Scientist: The target is alkylmercury lyase from Arthrobacter, and the site is a helical surface beside a strand. The binder is a nanobody, numbered sequentially rather than by an antibody scheme.

Target: MIELLIINDCPNSAPAKDLFLRALALEGLDPRSLAVKVIENDDDAAAADFHGSPSFVMDGQDLFPATGEPAVSCRVYATETGLAGLPELDVLRRAIRAA

Starting binder: EVQLVESGGGLVQPGGSLTLSCAASGFSIRDKYVAWYRQAPGKKRELVAGIGSSSIADYMDSVKGRFTISRDNAKNSVYLQMNSLRAEDTAVYYCATFGFEGTPTYYDLKFLWGQGTLVTVSS

This is the structural model for those sequences.
């Protein structure tokens, strides 16, 4: 099961859809397995172990594990050039392969 | 009513070239990621190349440098120029795009596929 967890109000939620699709396709996975889940409140975030939008989840595991509490928030990722709202494509692809 | 139609497949010798076309009808490709996949007999359907709305292209490693994907939004079409063809490129080539279907809070990626066009690379 492959899920993209988002908050509609976060600016990187829409481009995350394209990013996950591209990464899955380049890794040879069936992109029809991708579902999008919108997190609307703290209860949804807790139930999904959601640490901010976007979260890239495979088989119930966040591909970029976080150590804090679940939160309804916009997320940042570390990149080679600093903090960004999305991981780099090749980093996401490596995370998919390791999962 | 909504469809993708591939054309341009055929028989070609190793080292030859073909141009595949993918024409969309019933919707606009302007804001869509459009991709070519291929499926050889007995193998999984695999991504060949894709192109986003900004015209940034992705390629599988084995075709990089030999194939070029392009889009023409005015003709509502996407093209795959295939050069230096090899026997392992023999496959049915499919054009695809995607959408999302479901509820506002949970929705699945759904692909729209064409029917495919056969490319045979053989002496």
């Amino acid at each position: 099961m492959i899920e993209l967890l988002i908050i509609n109000d976060c600016p990187n939620s829409a481009p995350a859809k394209d990013l996950f699709l591209r990464a899955l396709a380049l890794e040879g996975l069936d992109p029809r397995s991708l579902a999008v889940k919108v997190i609307e409140n703290d209860d949804d975030a807790a139930a999904a172990d959601f640490h901010g939008s976007p979260s890239f989840v495979m088989d119930g595991q966040d591909l970029f594990p976080a150590t804090g509490e679940p939160a309804v928030s916009c997320r940042v990722y570390a990149t080679e050039t600093g903090l960004a709202g999305l991981p780099e494509l090749d980093v996401l692809r490596r995370a998919i392969r390791a999962a | 009513e909504v469809q993708l139609v591939e054309s341009g497949g055929g028989l070609v010798q190793p080292g030859g070239s073909l141009t595949l076309s993918c024409a969309a009808s019933g919707f606009s490709i302007r804001d869509k990621y459009v991709a070519w996949y291929r499926q050889a007999p007995g193998k999984k359907r695999e991504l060949v190349a894709g192109i986003g709305s900004s015209s940034i292209a992705d390629y599988m490693d084995s075709v990089k440098g030999r194939f070029t994907i392009s889009r023409d939004n005015a003709k509502n079409s996407v093209y795959l120029q295939m050069n230096s063809l090899r026997a392992e490129d023999t496959a049915v080539y499919y054009c695809a795009t995607f959408g999302f279907e479901g509820t506002p809070t949970y929705y699945d990626l759904k692909f729209l596929w064409g029917q495919g066009t056969l490319v045979t690379v053989s002496s």

Colleague: Every structure and binding effect here is computed, not measured. The binder's CDR3 runs along the target strand from Ala35 to Val38, while CDR1, CDR2 and the framework meet the helix around target Arg22.

Scientist: Take the start as our reference. Binder Thr105 touches target Val38 and Glu40, with a backbone hydrogen bond to Val38. With T105D, which way would binding move?

Colleague: Sharply downward, most likely. No reliable bound arrangement emerges, though aspartate might be repelled by target Glu40.

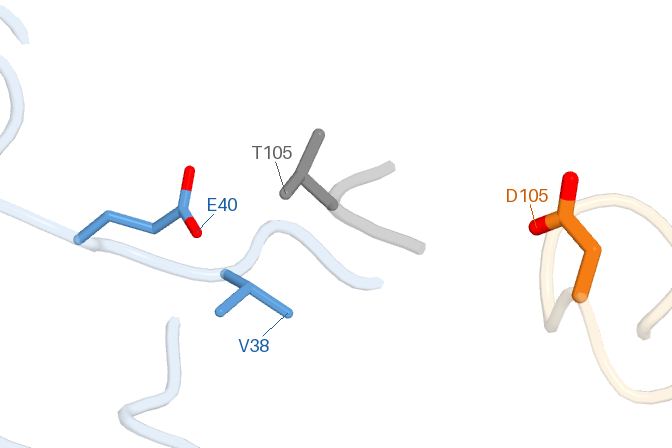
T105D overlaid on the reference pose near target Val38 and Glu40, with the old side chain gray, the new orange and target residues blue. Each close-up shows one of several predicted models, with close polar atoms joined by dashes; the text counts only contacts that most of the models share.

Scientist: Binder Tyr33 rests against target Leu21 and Arg22, while binder Asp58 salt-bridges Arg22 and touches Leu26. How would Y33E/D58W change engagement?

Colleague: It is predicted to weaken greatly, leaving the binder's placement uncertain. Losing the aromatic packing, the charge pair or both could be responsible.

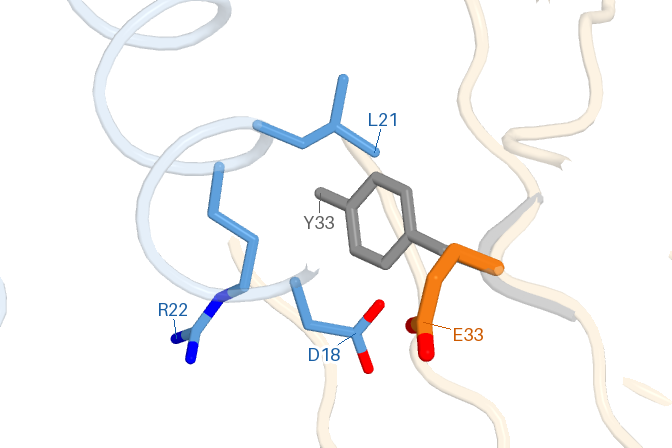
Y33E overlaid on the reference pose near target Asp18, Leu21 and Arg22.

Scientist: Binder Phe111 leans on target Pro31. How does F111S look?

Colleague: Promising: predicted binding improves greatly, and this becomes the reference. Serine meets target Arg32, binder Phe98 shifts from target Leu21 to Pro31, and binder Asp58 and Met60 gain packing against target Arg22 and Leu26, respectively. Removing the ring may let the surfaces settle together.

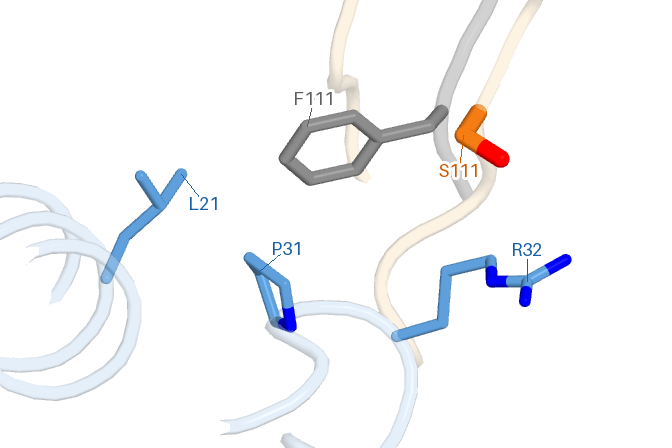
F111S with target Leu21, Pro31 and Arg32.

Scientist: Binder Ser111 now lies against target Arg32. Would the S111H variant be preferred?

Colleague: No, the reference is expected to bind far better. Histidine keeps that contact and even hydrogen-bonds to Arg32, so the contacts don't explain the drop. Perhaps rings fit poorly here.

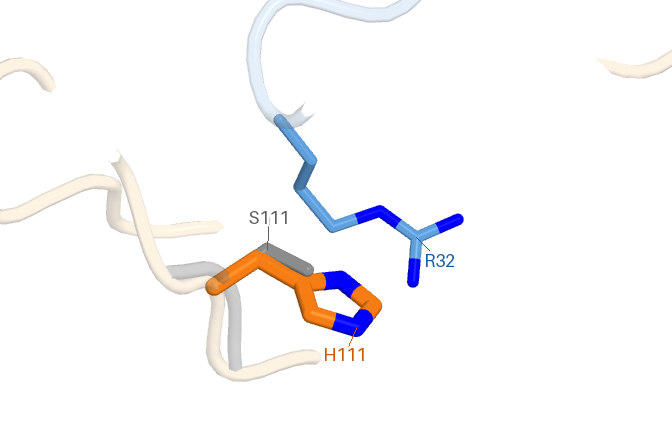
S111H with target Arg32.

Scientist: Binder Tyr107 touches target Lys17 and Val36, hydrogen-bonding to the lysine and, backbone to backbone, to the valine. Does Y107Q improve binding?

Colleague: No, predicted binding stays about the same, so tyrosine remains. Glutamine preserves the hydrogen bonds without the packing, and binder Asp108 loses contact with target Ala35. The ring seems dispensable.

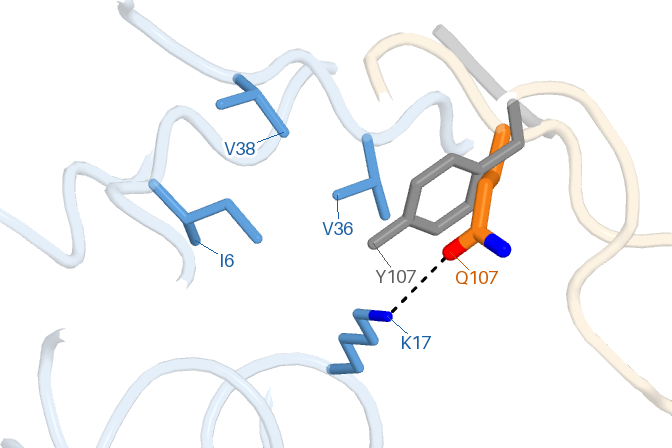
Y107Q with target Ile6, Lys17, Val36 and Val38.

Scientist: Binder Leu109 sits against target Leu21 and Pro31, and its backbone bonds to that of Leu34. If the reference acquires L109V, where does binding go?

Colleague: Upward, most likely, and we carry it forward. Valine retains those interactions and adds packing with target Arg32 and Leu34. Binder Tyr33, Ile56 and Phe100 reach target Ala25, Arg22 and Leu21, respectively, though binder Asp58 loses its packing against Arg22. A shorter hydrophobic side chain may allow closer seating.

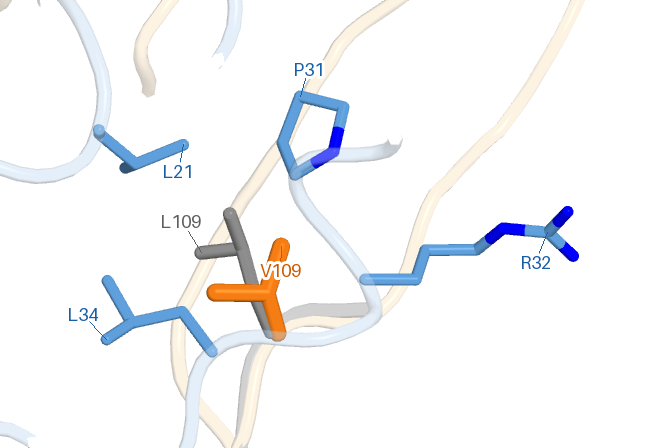
L109V with target Leu21, Pro31, Arg32 and Leu34.

Scientist: Binder Tyr59 grazes target Leu26, and binder Phe98 contacts target Pro31. What would Y59R/F98W do to engagement?

Colleague: It weakens modelled engagement. Arginine finds no lasting partner. Tryptophan spans target Leu21, Pro31 and Arg32, but binder Tyr33 loses target Ala25 and binder Ile56 loses target Arg22. The larger ring might displace the binder, though either mutation could contribute.

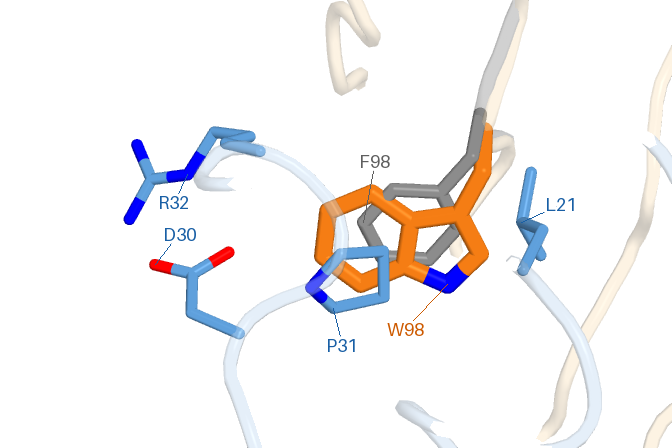
F98W with target Leu21, Asp30, Pro31 and Arg32.

Scientist: Binder Gly52 just brushes target Asp18, and binder Tyr107 still engages target Lys17 and Val36. How does G52S/Y107E look?

Colleague: Favorable: computed binding improves, making this the reference. Serine skims target Arg22, while glutamate salt-bridges Lys17 and keeps the backbone bond to Val36. Binder Tyr33 and Asp108 lose packing with target Ala25 and Ala35, respectively. Pairing opposite charges could help, but neither mutation can claim the credit alone.

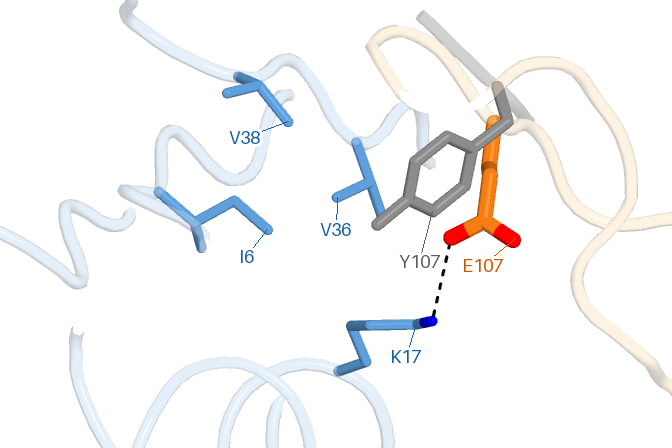
Y107E with target Ile6, Lys17, Val36 and Val38.

Scientist: Binder Ser52 has only faint contact with target Arg22, as does binder Pro104 with target Asn8 and Val38. Would S52N/P104L beat the reference?

Colleague: No, the reference is predicted to bind far better. The variant has no dependable pose, so contacts offer no explanation. Asparagine might crowd the helix, or losing proline might loosen CDR3.

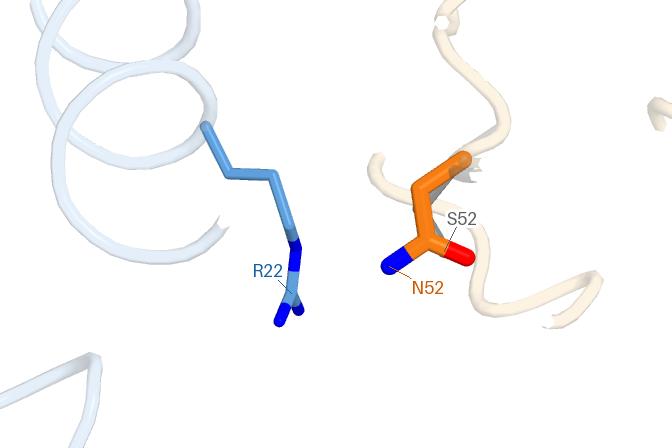
S52N overlaid on the reference pose near target Arg22.

Scientist: Binder Phe98 still rests on target Pro31. Does F98W alone improve binding?

Colleague: No, predicted binding is far worse. Tryptophan again reaches target Leu21, Pro31 and Arg32, while binder Met60 loses target Leu26. Extra bulk may buy local contact at the expense of the overall fit.

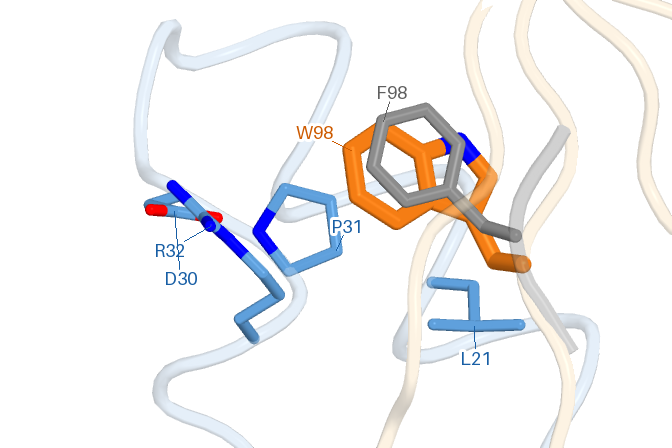
F98W with target Leu21, Asp30, Pro31 and Arg32.

Scientist: Binder Val109 nestles among target Leu21, Pro31, Arg32 and Leu34, sharing Pro31 with binder Phe98. Which way would F98W/V109Y move binding?

Colleague: Steeply downward, most likely, with no trustworthy placement. Enlarging both side chains probably overfills the patch, but tryptophan already fares badly alone, so tyrosine's share is unclear.

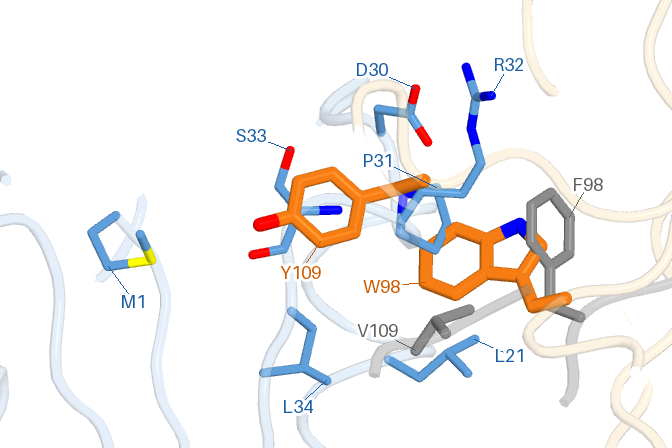
F98W/V109Y overlaid on the reference pose near target Leu21, Pro31, Arg32 and Leu34.

Scientist: Binder Asp58 pairs with target Arg22 and touches Leu26. How would D58K alter engagement?

Colleague: It is expected to weaken severely, and the binder cannot be placed with confidence. Lysine would put a positive charge beside the arginine, plausibly turning attraction into repulsion.

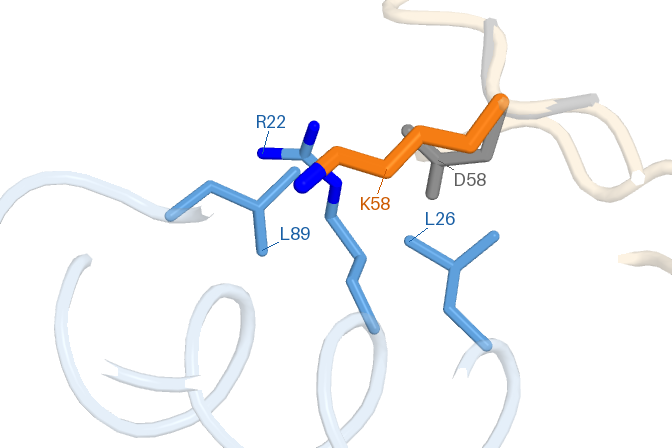
D58K overlaid on the reference pose near target Arg22, Leu26 and Leu89.

Scientist: Binder Phe98 meets target Pro31, while binder Asp108 scarcely reaches target Leu34 and Ala35. What is the outlook for F98Y/D108T?

Colleague: Unremarkable, with predicted binding about level, so the reference stands. Tyrosine touches target Leu21 as well as Pro31, and threonine stays peripheral. Tyrosine may fit because it is close to phenylalanine in shape.

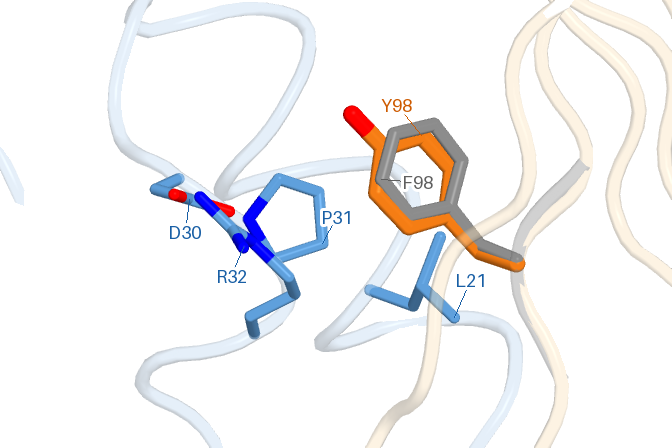
F98Y with target Leu21, Asp30, Pro31 and Arg32.

Scientist: Binder Ser111 sits against target Arg32. Would S111D be preferred?

Colleague: No, neither is predicted to bind appreciably better, and serine stays. Aspartate adds a salt bridge to Arg32 and binder Tyr33 regains target Ala25, but binder Val109 loses target Leu21. These changes may cancel, or the bridge may only repay the cost of shedding water.

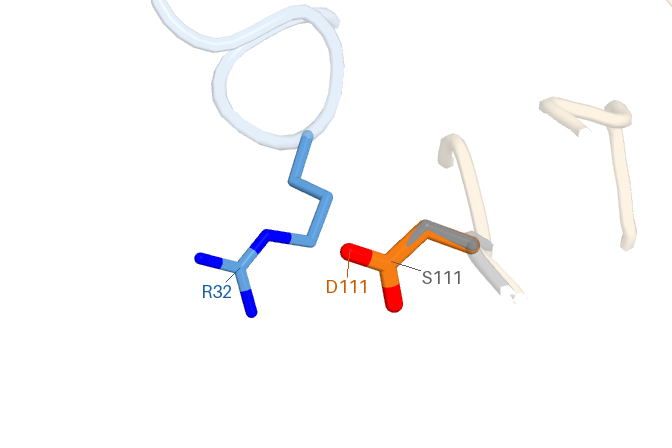
S111D with target Arg32.

Scientist: Binder Glu107 has its salt bridge to target Lys17 and backbone bond to Val36. Does E107L make it bind better?

Colleague: No, computed binding hardly moves, so we keep glutamate. Leucine gives up the bridge, retains the backbone bond and lies against Val36. The charge pair therefore looks replaceable, perhaps by hydrophobic contact.

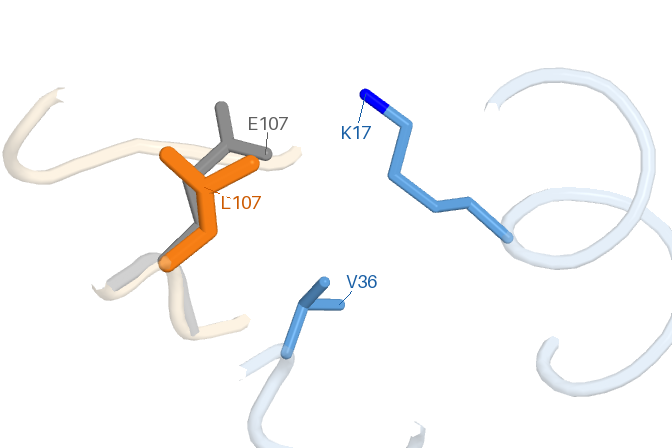
E107L with target Lys17 and Val36.

Scientist: With binder Glu107 engaging target Lys17 and Val36, and binder Ser111 against target Arg32, where would E107D/S111G take binding?

Colleague: Far downward, most likely. Aspartate keeps the backbone bond but loses the bridge, and glycine hardly reaches Arg32. Binder Thr105 loses packing with target Val38, although binder Tyr33 and Phe98 gain target Ala25 and Arg32, respectively. Aspartate may be too short or glycine too flexible; their effects aren't separated.

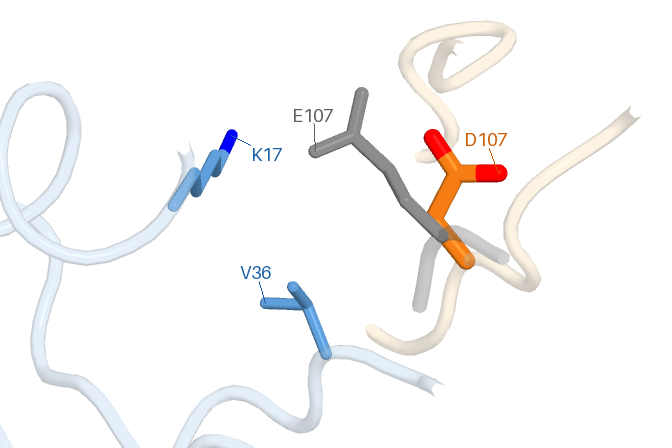
E107D with target Lys17 and Val36.

Scientist: Which design ranks best overall?

Colleague: The one carrying G52S/Y107E/L109V/F111S. It is predicted to bind far better than the start, with a confidently modelled interface.

Its sequence: EVQLVESGGGLVQPGGSLTLSCAASGFSIRDKYVAWYRQAPGKKRELVAGISSSSIADYMDSVKGRFTISRDNAKNSVYLQMNSLRAEDTAVYYCATFGFEGTPTYEDVKSLWGQGTLVTVSS

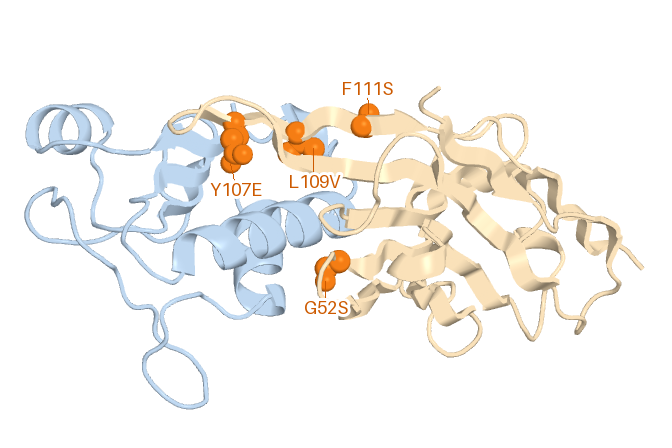
The final complex, with the target pale blue, the binder pale orange and side chains differing from the start as orange spheres.

Scientist: So what does this target want from a binder?

Colleague: Along the target strand, the predictions favor backbone bonds from binder positions 105 and 107 to Val38 and Val36, with binder Tyr106 against target Ala35 and Lys37. Position 107 accepts varied side chains that reach target Lys17 or Val36. Over the helix, they favor an acidic binder Asp58 facing target Arg22, amid aromatic and hydrophobic packing from binder Tyr33, Leu47, Ile56, Met60 and Phe100.

Around target Pro31 and Arg32, size appears to matter most: the favored binder has phenylalanine or tyrosine at 98, compact valine at 109, and small, polar serine or aspartate at 111. The predictions argue against tryptophan at 98, bulky rings at 111, aspartate at 105 and lysine at 58.